User: The target is the Transcriptional coactivator p15 (PC4) C-terminal domain-containing protein from Ancylobacter, and the binder is a 92-residue minibinder.
Target sequence: MTAPALPADVATIRKNARECLAVRLCEYEGRPYLDLRLIDAASGPRPQFTKRGVTLRPSLIGDLIAALQAAQERARELGLLDGEGAR
Starting binder sequence: SRREMKEAEELLENVQMSLQTAIDYLKSELERIGGNSEYAKRVLELAEENREHLRELEERIDSLSVREARRIIRERDGVNDVIYDLIEEYQQ
The structures here are computed, and the effect of each mutation is inferred from how a structure prediction model scores the interface; nothing is measured, so real binding remains unknown. In the first round, the binder takes E13→P + Q91→L. How does this variant stack up against the starting design, the first baseline, on predicted binding?

Model: In the baseline, E13 on helix 1 forms a salt bridge with the target's R57. Q91 on helix 3 hydrogen-bonds to the target's Q48 through its backbone and to the backbone of F49 through its side chain, and it packs against both residues. The variant is predicted to fall far behind. The model no longer places the binder with confidence, so there are no new contacts to read. Proline tends to disrupt a helix and leucine's side chain cannot hydrogen-bond, so either change could plausibly hurt; the pair doesn't say which does. The baseline stays.

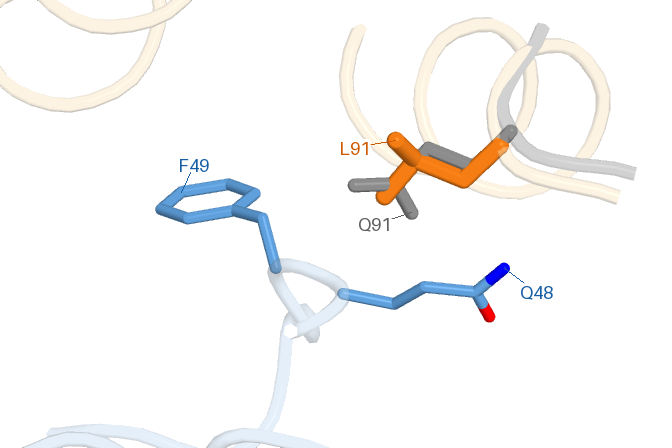
Q91→L laid onto the earlier design's pose, near the target's Q48 and F49, with the old side chain gray, the new one orange and the target's residues blue. These views use one predicted model apiece and draw its polar contacts as dashes; a bond that most other predictions lack is treated as absent in the text.

User: Next, E10→D + N14→I, both on helix 1. If these were made, would binding to the target suffer?

Model: E10 starts with a salt bridge to the target's R57, while N14 only grazes T55. Yes, binding is predicted to suffer badly. The interface again has no trustworthy arrangement. Aspartate keeps the negative charge on a shorter side chain, and isoleucine swaps a polar group for a greasy one, but neither fact clearly accounts for so large a drop. The contacts leave it unexplained, and the baseline is unchanged.

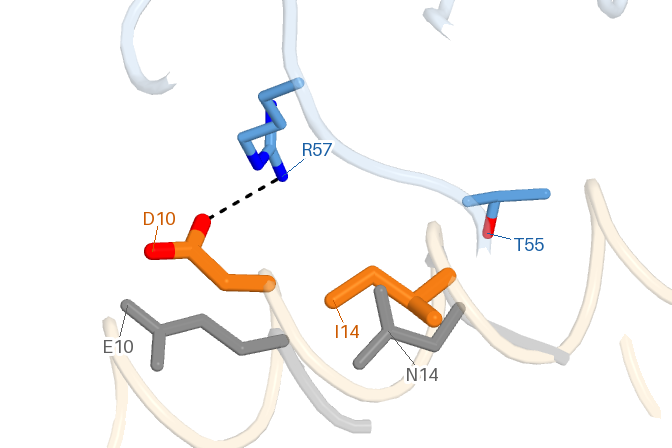
E10→D and N14→I, shown with the target's T55 and R57.

User: Now a single mutation, T21→S. Is this variant likely to gain or lose affinity for the target?

Model: T21 sits on helix 1 and makes several contacts at once. Its backbone hydrogen-bonds to the target's Y33, its side chain hydrogen-bonds to Y33 and D35, and it packs on F49. The prediction is a loss of affinity. S21 keeps all the hydrogen bonds but no longer packs on F49, and I87 on helix 3 loses its own contact with F49 too. Y84 picks up packing on R37 and T50, which doesn't make up the difference. Serine lacks threonine's methyl group, so the likely cost is that small greasy contact. T21 stays in the baseline.

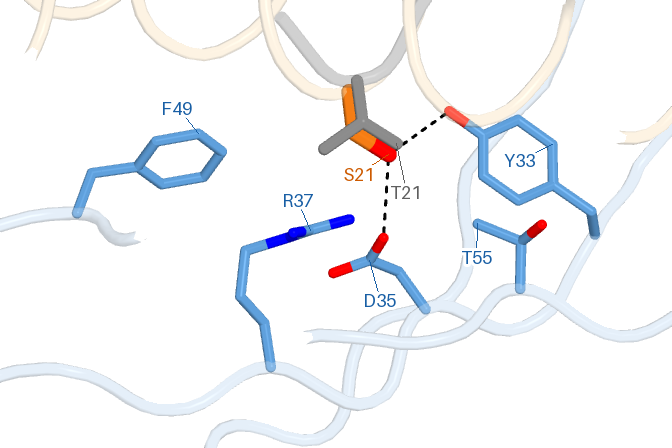
T21→S, shown with the target's Y33, D35, R37, F49 and T55.

User: On helix 2, take R51→K. Is predicted binding preserved, improved or reduced?

Model: R51 packs against the target's Y28. Binding is predicted to be preserved, about level with the baseline. K51 on the binder still packs on Y28 and also reaches the target's E29. Both side chains are long and positively charged, which probably explains why the swap matters so little. With no gain, the baseline keeps arginine.

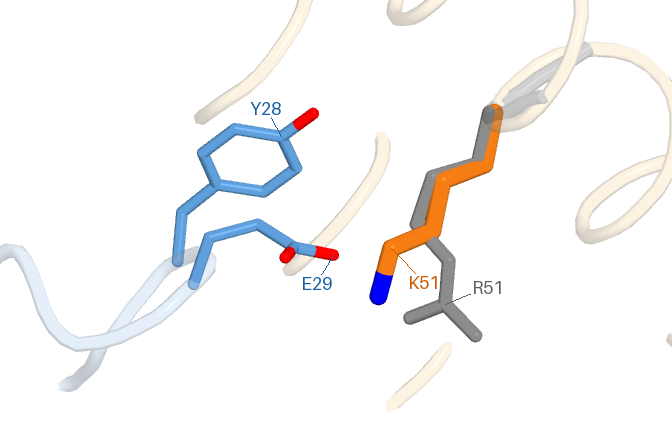
R51→K, shown with the target's Y28 and E29.

User: Back on helix 1, the mutation is M17→F. Where does it stand relative to the baseline in predicted binding?

Model: M17 packs on the target's Y33 and T55, and its backbone hydrogen-bonds to Y33. The variant is predicted to come out ahead. F17 keeps all of those contacts and adds packing on Y28. A flat aromatic ring probably suits this tyrosine-lined patch better than methionine's flexible chain. M17→F is carried forward, so the baseline now has F17.

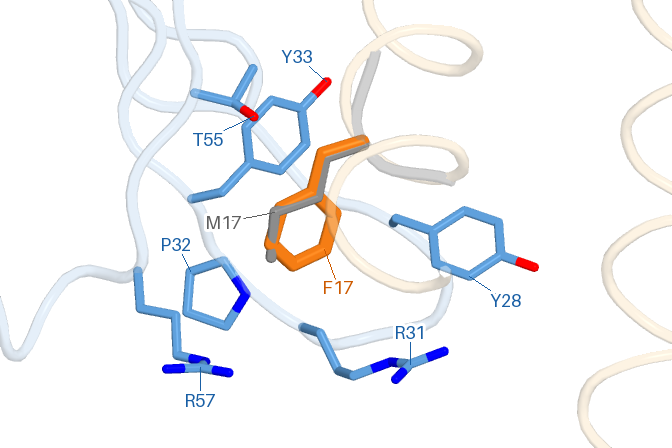
M17→F, shown with the target's Y28, R31, P32, Y33, T55 and R57.

User: From that new baseline, how does F17→Y + Y25→A compare on predicted binding?

Model: F17 packs on the target's Y28, Y33 and T55, with its backbone hydrogen bond to Y33. Y25, further along helix 1, packs on F49. The double mutant is predicted to be far behind. The model loses its confident placement of the binder. Y17 would bring a polar hydroxyl to a spot where a plain ring does well, and A25 would remove most of the side chain facing F49. Either could be responsible, and this pair can't separate them. F17 and Y25 both stay.

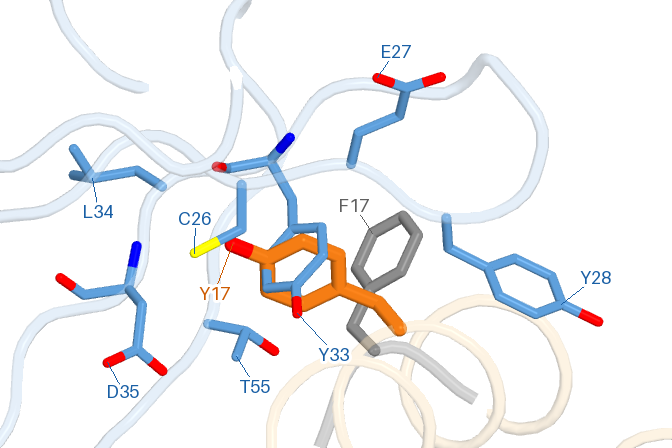
F17→Y laid onto the earlier design's pose, near the target's C26, E27, Y28, Y33, L34, D35 and T55.

User: If F17→L + E58→M were made instead, would binding suffer?

Model: F17 has the contacts just described, and E58 on helix 2 forms a salt bridge with the target's R31. Yes, a large loss is predicted, again without a dependable pose. Leucine is greasy but has no ring, and methionine has no charge to offer R31. Both losses are plausible causes, with the blame undivided. The baseline holds.

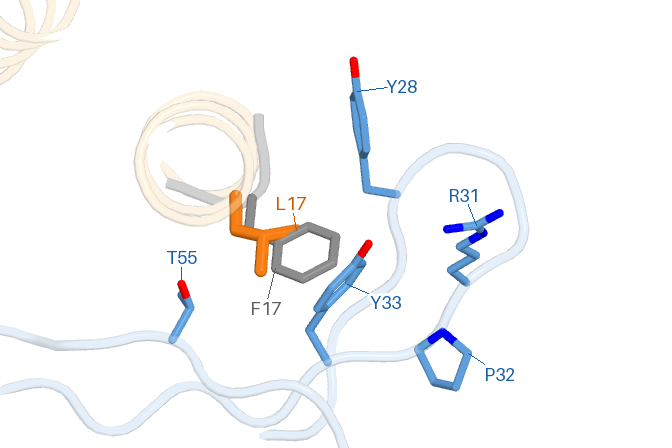
F17→L, shown with the target's Y28, R31, P32, Y33 and T55.

User: Consider T21→I + D85→Y. Is affinity for the target likely to go up or down?

Model: T21 combines its hydrogen bonds to the target's Y33 and D35 with packing on F49. D85, on helix 3, forms a salt bridge with the target's K51. Affinity is predicted to go down, and by a lot; no reliable interface remains. Isoleucine has no hydroxyl for hydrogen bonding, and tyrosine carries no negative charge to pair with K51. The two effects can't be told apart here, and the baseline is kept.

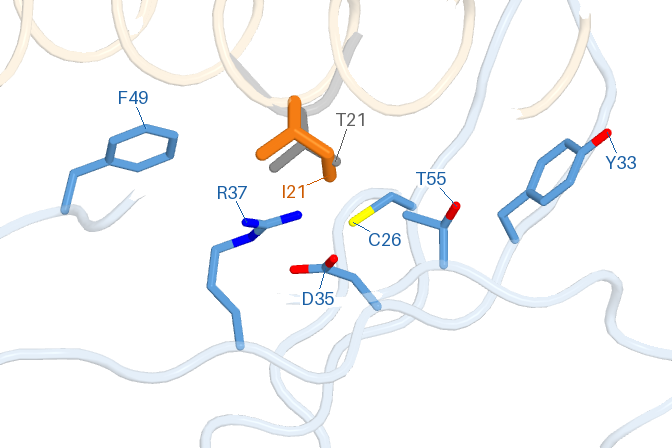
T21→I, shown with the target's C26, Y33, D35, R37, F49 and T55.

User: Next comes E10→A + Y25→T. Is binding preserved, improved or reduced?

Model: In this baseline E10 pairs with the target's R57, and Y25 packs on F49. Binding is predicted to be reduced, though the pose survives. A10 has no steady contact with the target, and T25 only brushes R24 and F49. T21 and Y84 also lose their packing on F49. Elsewhere T21 packs on D35, Y84 packs on T50, and the binder's E29 forms a salt bridge with the target's R46. Those gains don't rescue the variant, perhaps because so much contact around F49 is gone, though the lost charge at position 10 may count as well. The baseline is unchanged.

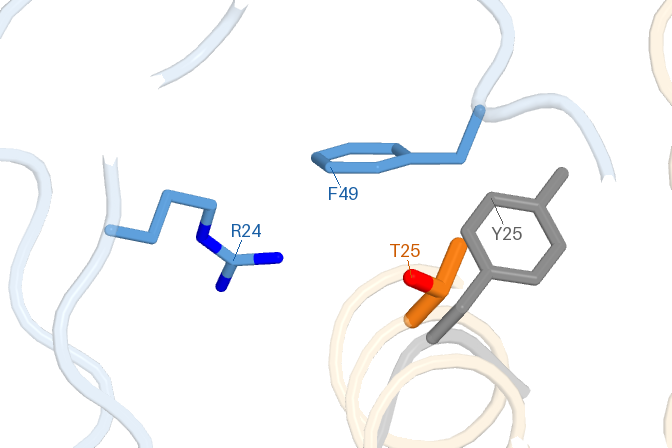
Y25→T, shown with the target's R24 and F49.

User: Where does T21→K + Y84→D stand relative to the baseline?

Model: T21 holds its hydrogen bonds to the target's Y33 and D35 and its packing on F49. Y84, on helix 3, packs on R37, F49 and K51. The variant is predicted to stand far behind, with no settled pose. Lysine is much longer than threonine and lacks its hydroxyl, while aspartate gives up the aromatic ring that lies against F49. Both are reasonable suspects, and neither is singled out. T21 and Y84 remain.

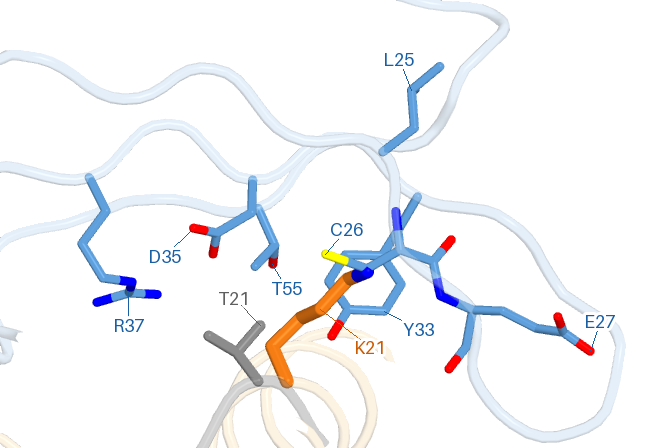
T21→K laid onto the earlier design's pose, near the target's L25, C26, E27, Y33, D35, R37 and T55.

User: How does E10→W + D24→Q, both on helix 1, measure up against the baseline?

Model: E10 forms its salt bridge with the target's R57, and D24 just grazes P7. The variant is predicted to be behind. W10 makes only marginal contact with R57, while Q24 does pack on P7. Q16 loses its hydrogen bond to Y28. Tryptophan cannot replace the charge pairing with R57, which is a likely part of the cost, though the two mutations arrive together. The baseline stays put.

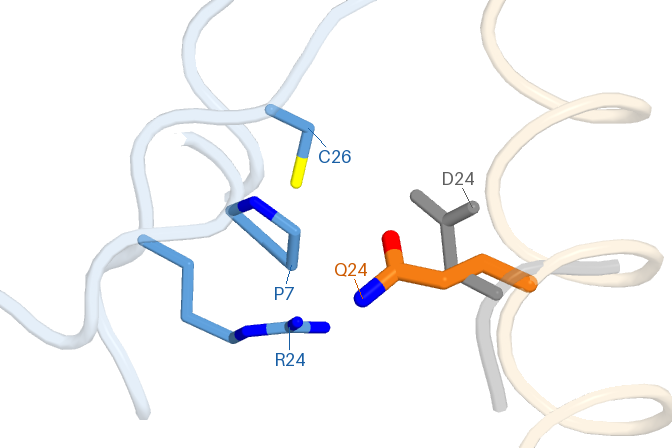
D24→Q, shown with the target's P7, R24 and C26.

User: Position 17 again, this time alone: F17→W. Would binding suffer?

Model: F17 packs on the target's Y28, Y33 and T55 and keeps its backbone hydrogen bond to Y33. Yes, binding is predicted to suffer. Yet W17 keeps every one of those contacts and adds L56 and R57, and the binder's E29 gains a salt bridge with R46. Against that, E13 loses a salt bridge with R31. More contact does not mean a better prediction here; tryptophan may simply be too bulky for this spot. F17 stays.

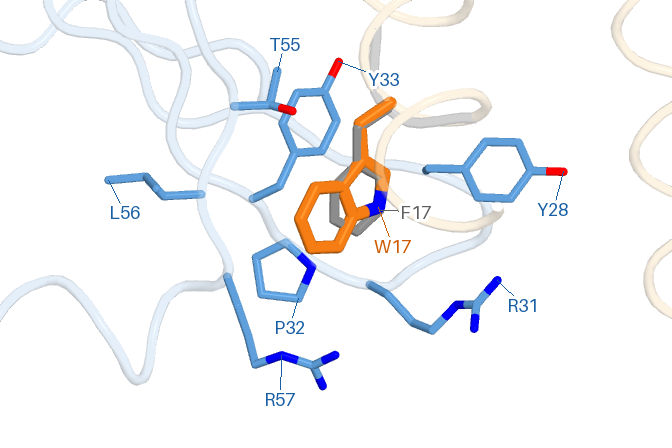
F17→W, shown with the target's Y28, R31, P32, Y33, T55, L56 and R57.

User: Would R32→K + Q92→E be likely to gain or lose affinity?

Model: R32, near the end of helix 1, packs on the target's R46 even though the two carry like charges. Q92, in the loop at the binder's end, has no steady contact. The variant is predicted to lose affinity. K32 no longer holds any lasting contact, and E92 makes none either. The binder's E29 does pair with R46. Lysine keeps the like charge but loses the packing, which may be why it does worse; any effect of E92 can't be excluded. The baseline is retained.

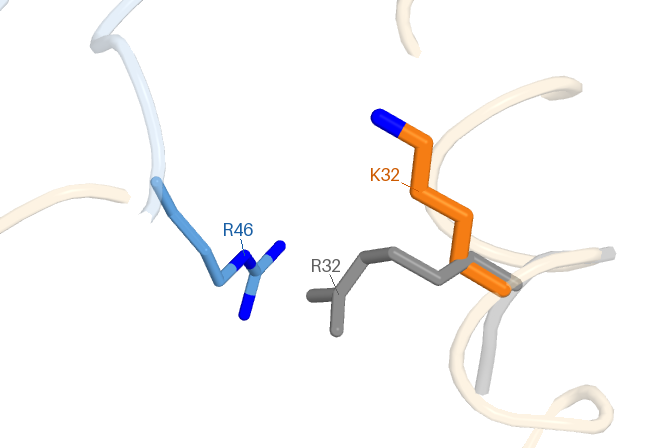
R32→K, shown with the target's R46.

User: With T21→K + Q91→R, is binding preserved, improved or reduced?

Model: T21 has its hydrogen bonds to the target's Y33 and D35 and its packing on F49. Q91 has its backbone hydrogen bond to Q48, its side-chain hydrogen bond to the backbone of F49, and packing on both. Binding is predicted to be sharply reduced, and the binder has no confident placement. Two long, positively charged side chains replace two well-fitted polar ones, a probable source of trouble, but the contribution of each is unknown. The baseline is as before.

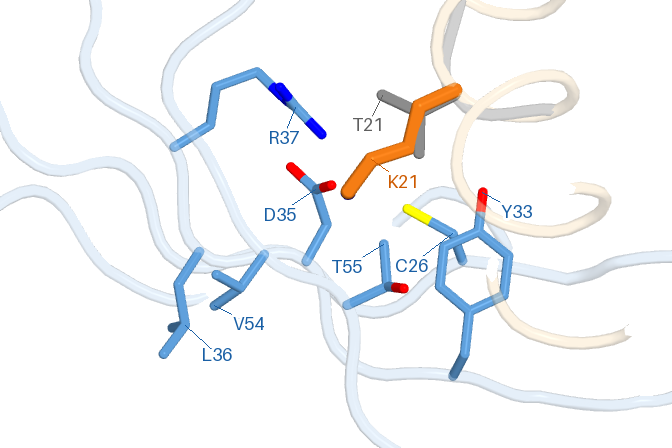
T21→K laid onto the earlier design's pose, near the target's C26, Y33, D35, L36, R37, V54 and T55.

User: Where does R32→H + Y84→W land relative to the baseline?

Model: R32 packs on the like-charged R46 of the target, and Y84 packs on R37, F49 and K51. The variant is predicted to land ahead. H32 still packs on R46 and now hydrogen-bonds to it, while W84 keeps its contacts and adds T50. The binder's E29 also forms a salt bridge with R46, T21 packs on D35, and Y25 packs on Q48. There are losses too: I87 and Q91 no longer pack on F49, and Q91 drops its backbone hydrogen bond to Q48. Less charge repulsion at R46 and a larger aromatic surface on helix 3 both fit the gain, but the credit can't be divided. Both mutations are carried forward.

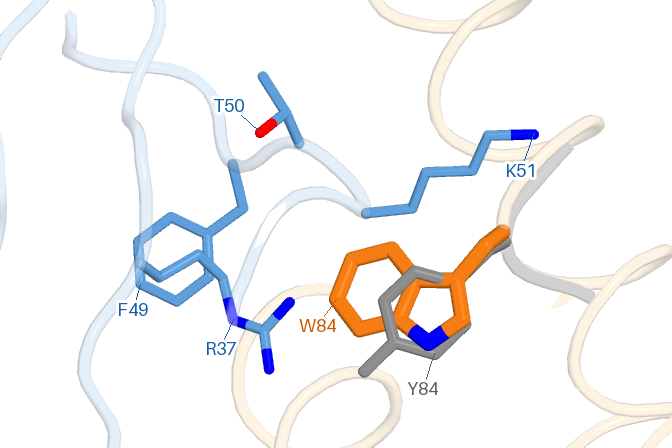
Y84→W, shown with the target's R37, F49, T50 and K51.

User: On this updated baseline, how does S18→R + I33→Y compare?

Model: S18, on helix 1, only skims the target's T55, and the binder's I33 has no steady contact. The variant is predicted to be roughly level. R18 touches T55 no more firmly than serine did, while the binder's new Y33 packs on the target's R46. Meanwhile T21 loses its packing on D35, Y25 loses Q48, and E88 on helix 3 loses a side-chain hydrogen bond to the backbone of K51. These gains and losses may roughly cancel. Neither mutation is kept.

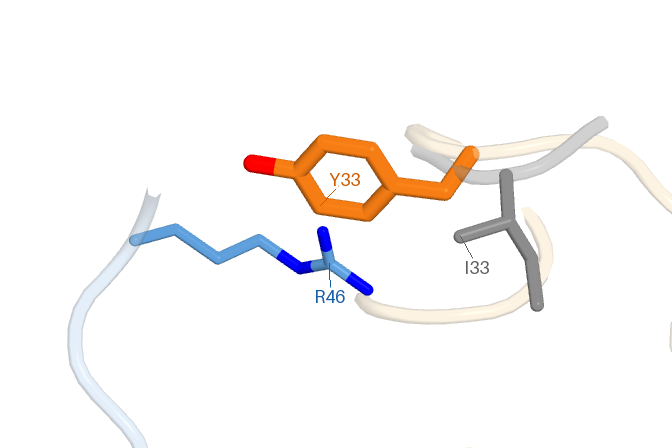
I33→Y, shown with the target's R46.

User: If E10→T + S18→R were made, would binding suffer?

Model: In the current baseline E10 has only a faint contact with the target's R57, no longer a salt bridge, and S18 still just skims T55. No, binding is predicted to improve. The contacts don't explain why. T10 has no steady contact, R18 touches T55 as lightly as serine did, and Q91 regains its backbone hydrogen bond to Q48. In exchange, Y25 loses Q48 and E88 loses both its hydrogen bond and its packing at K51. Both mutations join the baseline as a pair, with neither shown to be the helpful one.

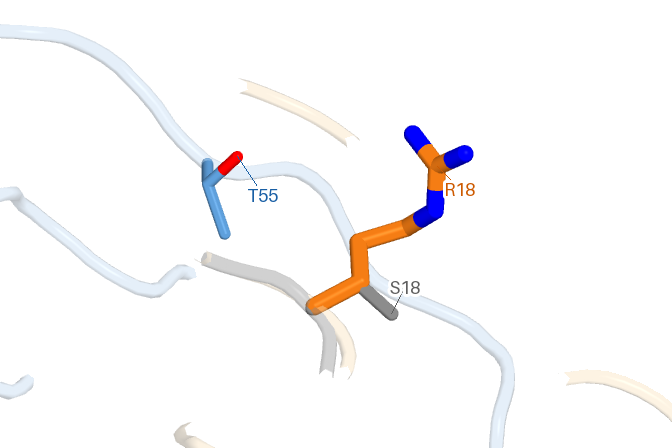
S18→R, shown with the target's T55.

User: From there, is E13→A + Q20→A likely to gain or lose affinity?

Model: E13 now forms salt bridges with both R31 and R57 of the target, and Q20 packs on Y28 and Y33. The variant is predicted to lose a great deal of affinity. A13 barely meets the two arginines, while A20 still packs on both tyrosines. Q16 gains a hydrogen bond to R31 and E88 packs on K51, without rescuing the result. The missing negative charge at position 13 is a likely contributor, though the shorter side chain at position 20 could matter too. The baseline stands.

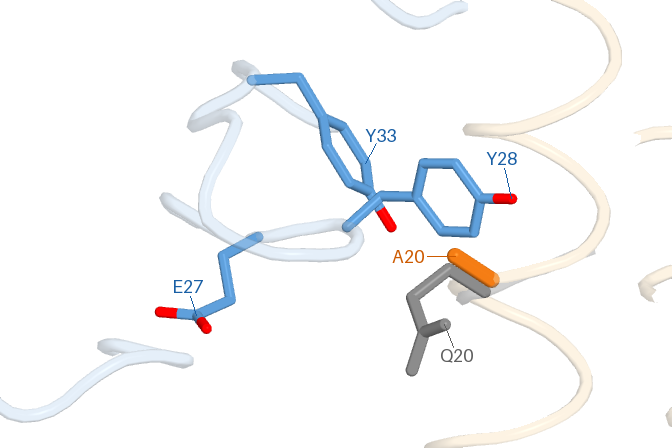
Q20→A, shown with the target's E27, Y28 and Y33.

User: And Q20→I + T21→W: is binding preserved, improved or reduced?

Model: Q20 packs on the target's Y28 and Y33. T21 makes its hydrogen bonds to Y33 and D35 and packs on D35, R37 and F49. Binding is predicted to be greatly reduced, and the confident pose disappears. Tryptophan is far larger than threonine and has no hydroxyl, a plausible reason, but the change at position 20 can't be cleared. Neither mutation is taken up.

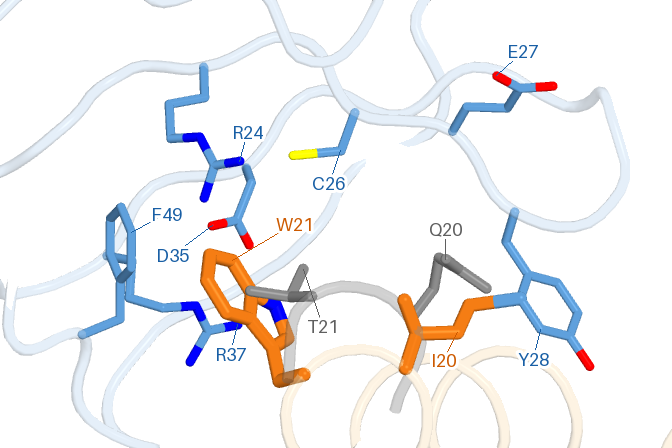
Q20→I and T21→W, shown with the target's R24, C26, E27, Y28, D35, R37 and F49.

User: Which design ends up as the overall best, and what does this target want from a binder?

Model: The best is the baseline that entered that last comparison. It carries M17→F, R32→H, Y84→W, E10→T and S18→R, and it is predicted to be far better than the starting design, with a confident modelled interface.
Best binder sequence: SRREMKEAETLLENVQFRLQTAIDYLKSELEHIGGNSEYAKRVLELAEENREHLRELEERIDSLSVREARRIIRERDGVNDVIWDLIEEYQQ

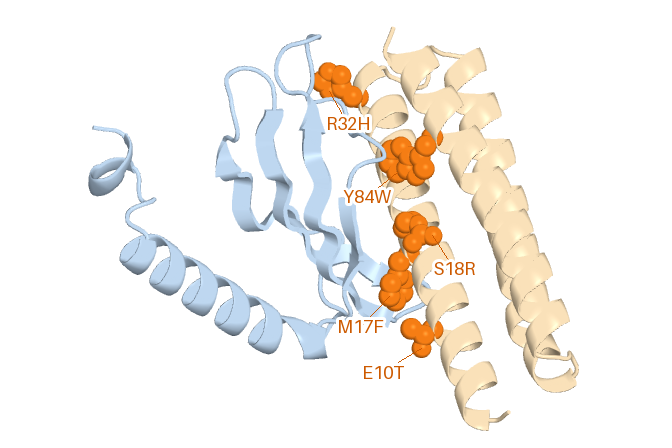
The whole final complex, with the target pale blue, the binder pale orange and the side chains that differ from the start shown as orange spheres.

Helix 1 carries most of the interface, with helices 2 and 3 adding to it. At position 17, against the target's Y28, Y33 and T55, the predictions favor phenylalanine. Methionine and tryptophan each do worse on their own, and tyrosine and leucine appear only in pairs that fail.

Position 21 favors threonine, which is small, has a hydroxyl for Y33 and D35, and has a methyl group to pack on F49. Serine alone is worse, and every pair that puts isoleucine, lysine or tryptophan there does far worse.

Around F49, the predictions favor aromatic side chains: tyrosine at position 25 and tryptophan at 84. The evidence at both comes from paired mutations. Q91, with its hydrogen bonds to Q48 and F49, also looks worth keeping, with the same reservation.

The target offers several positive charges, and the model meets them with acids: E13 with R31 and R57, E58 with R31, E29 with R46, and D85 with K51. Pairs that remove the acid at 13, 58 or 85 all do much worse, while E29 is never changed. On helix 2, position 51 accepts either arginine or lysine beside Y28. Near R46, histidine at position 32 looks better than arginine, and lysine looks worse, though both were tried with a partner.

Position 10 is less clear. Aspartate, alanine and tryptophan all sit in losing pairs, yet threonine sits in a winning one, made after E10's grip on R57 had already weakened. The benefit of T10 and R18 remains unexplained.

What the predictions advise against is oversized or purely greasy side chains at position 21, loss of the ring at 17, and giving up the acids that face the target's arginines and lysine. They also warn against counting contacts alone: tryptophan at 17 touches more of the target than phenylalanine and still comes out behind.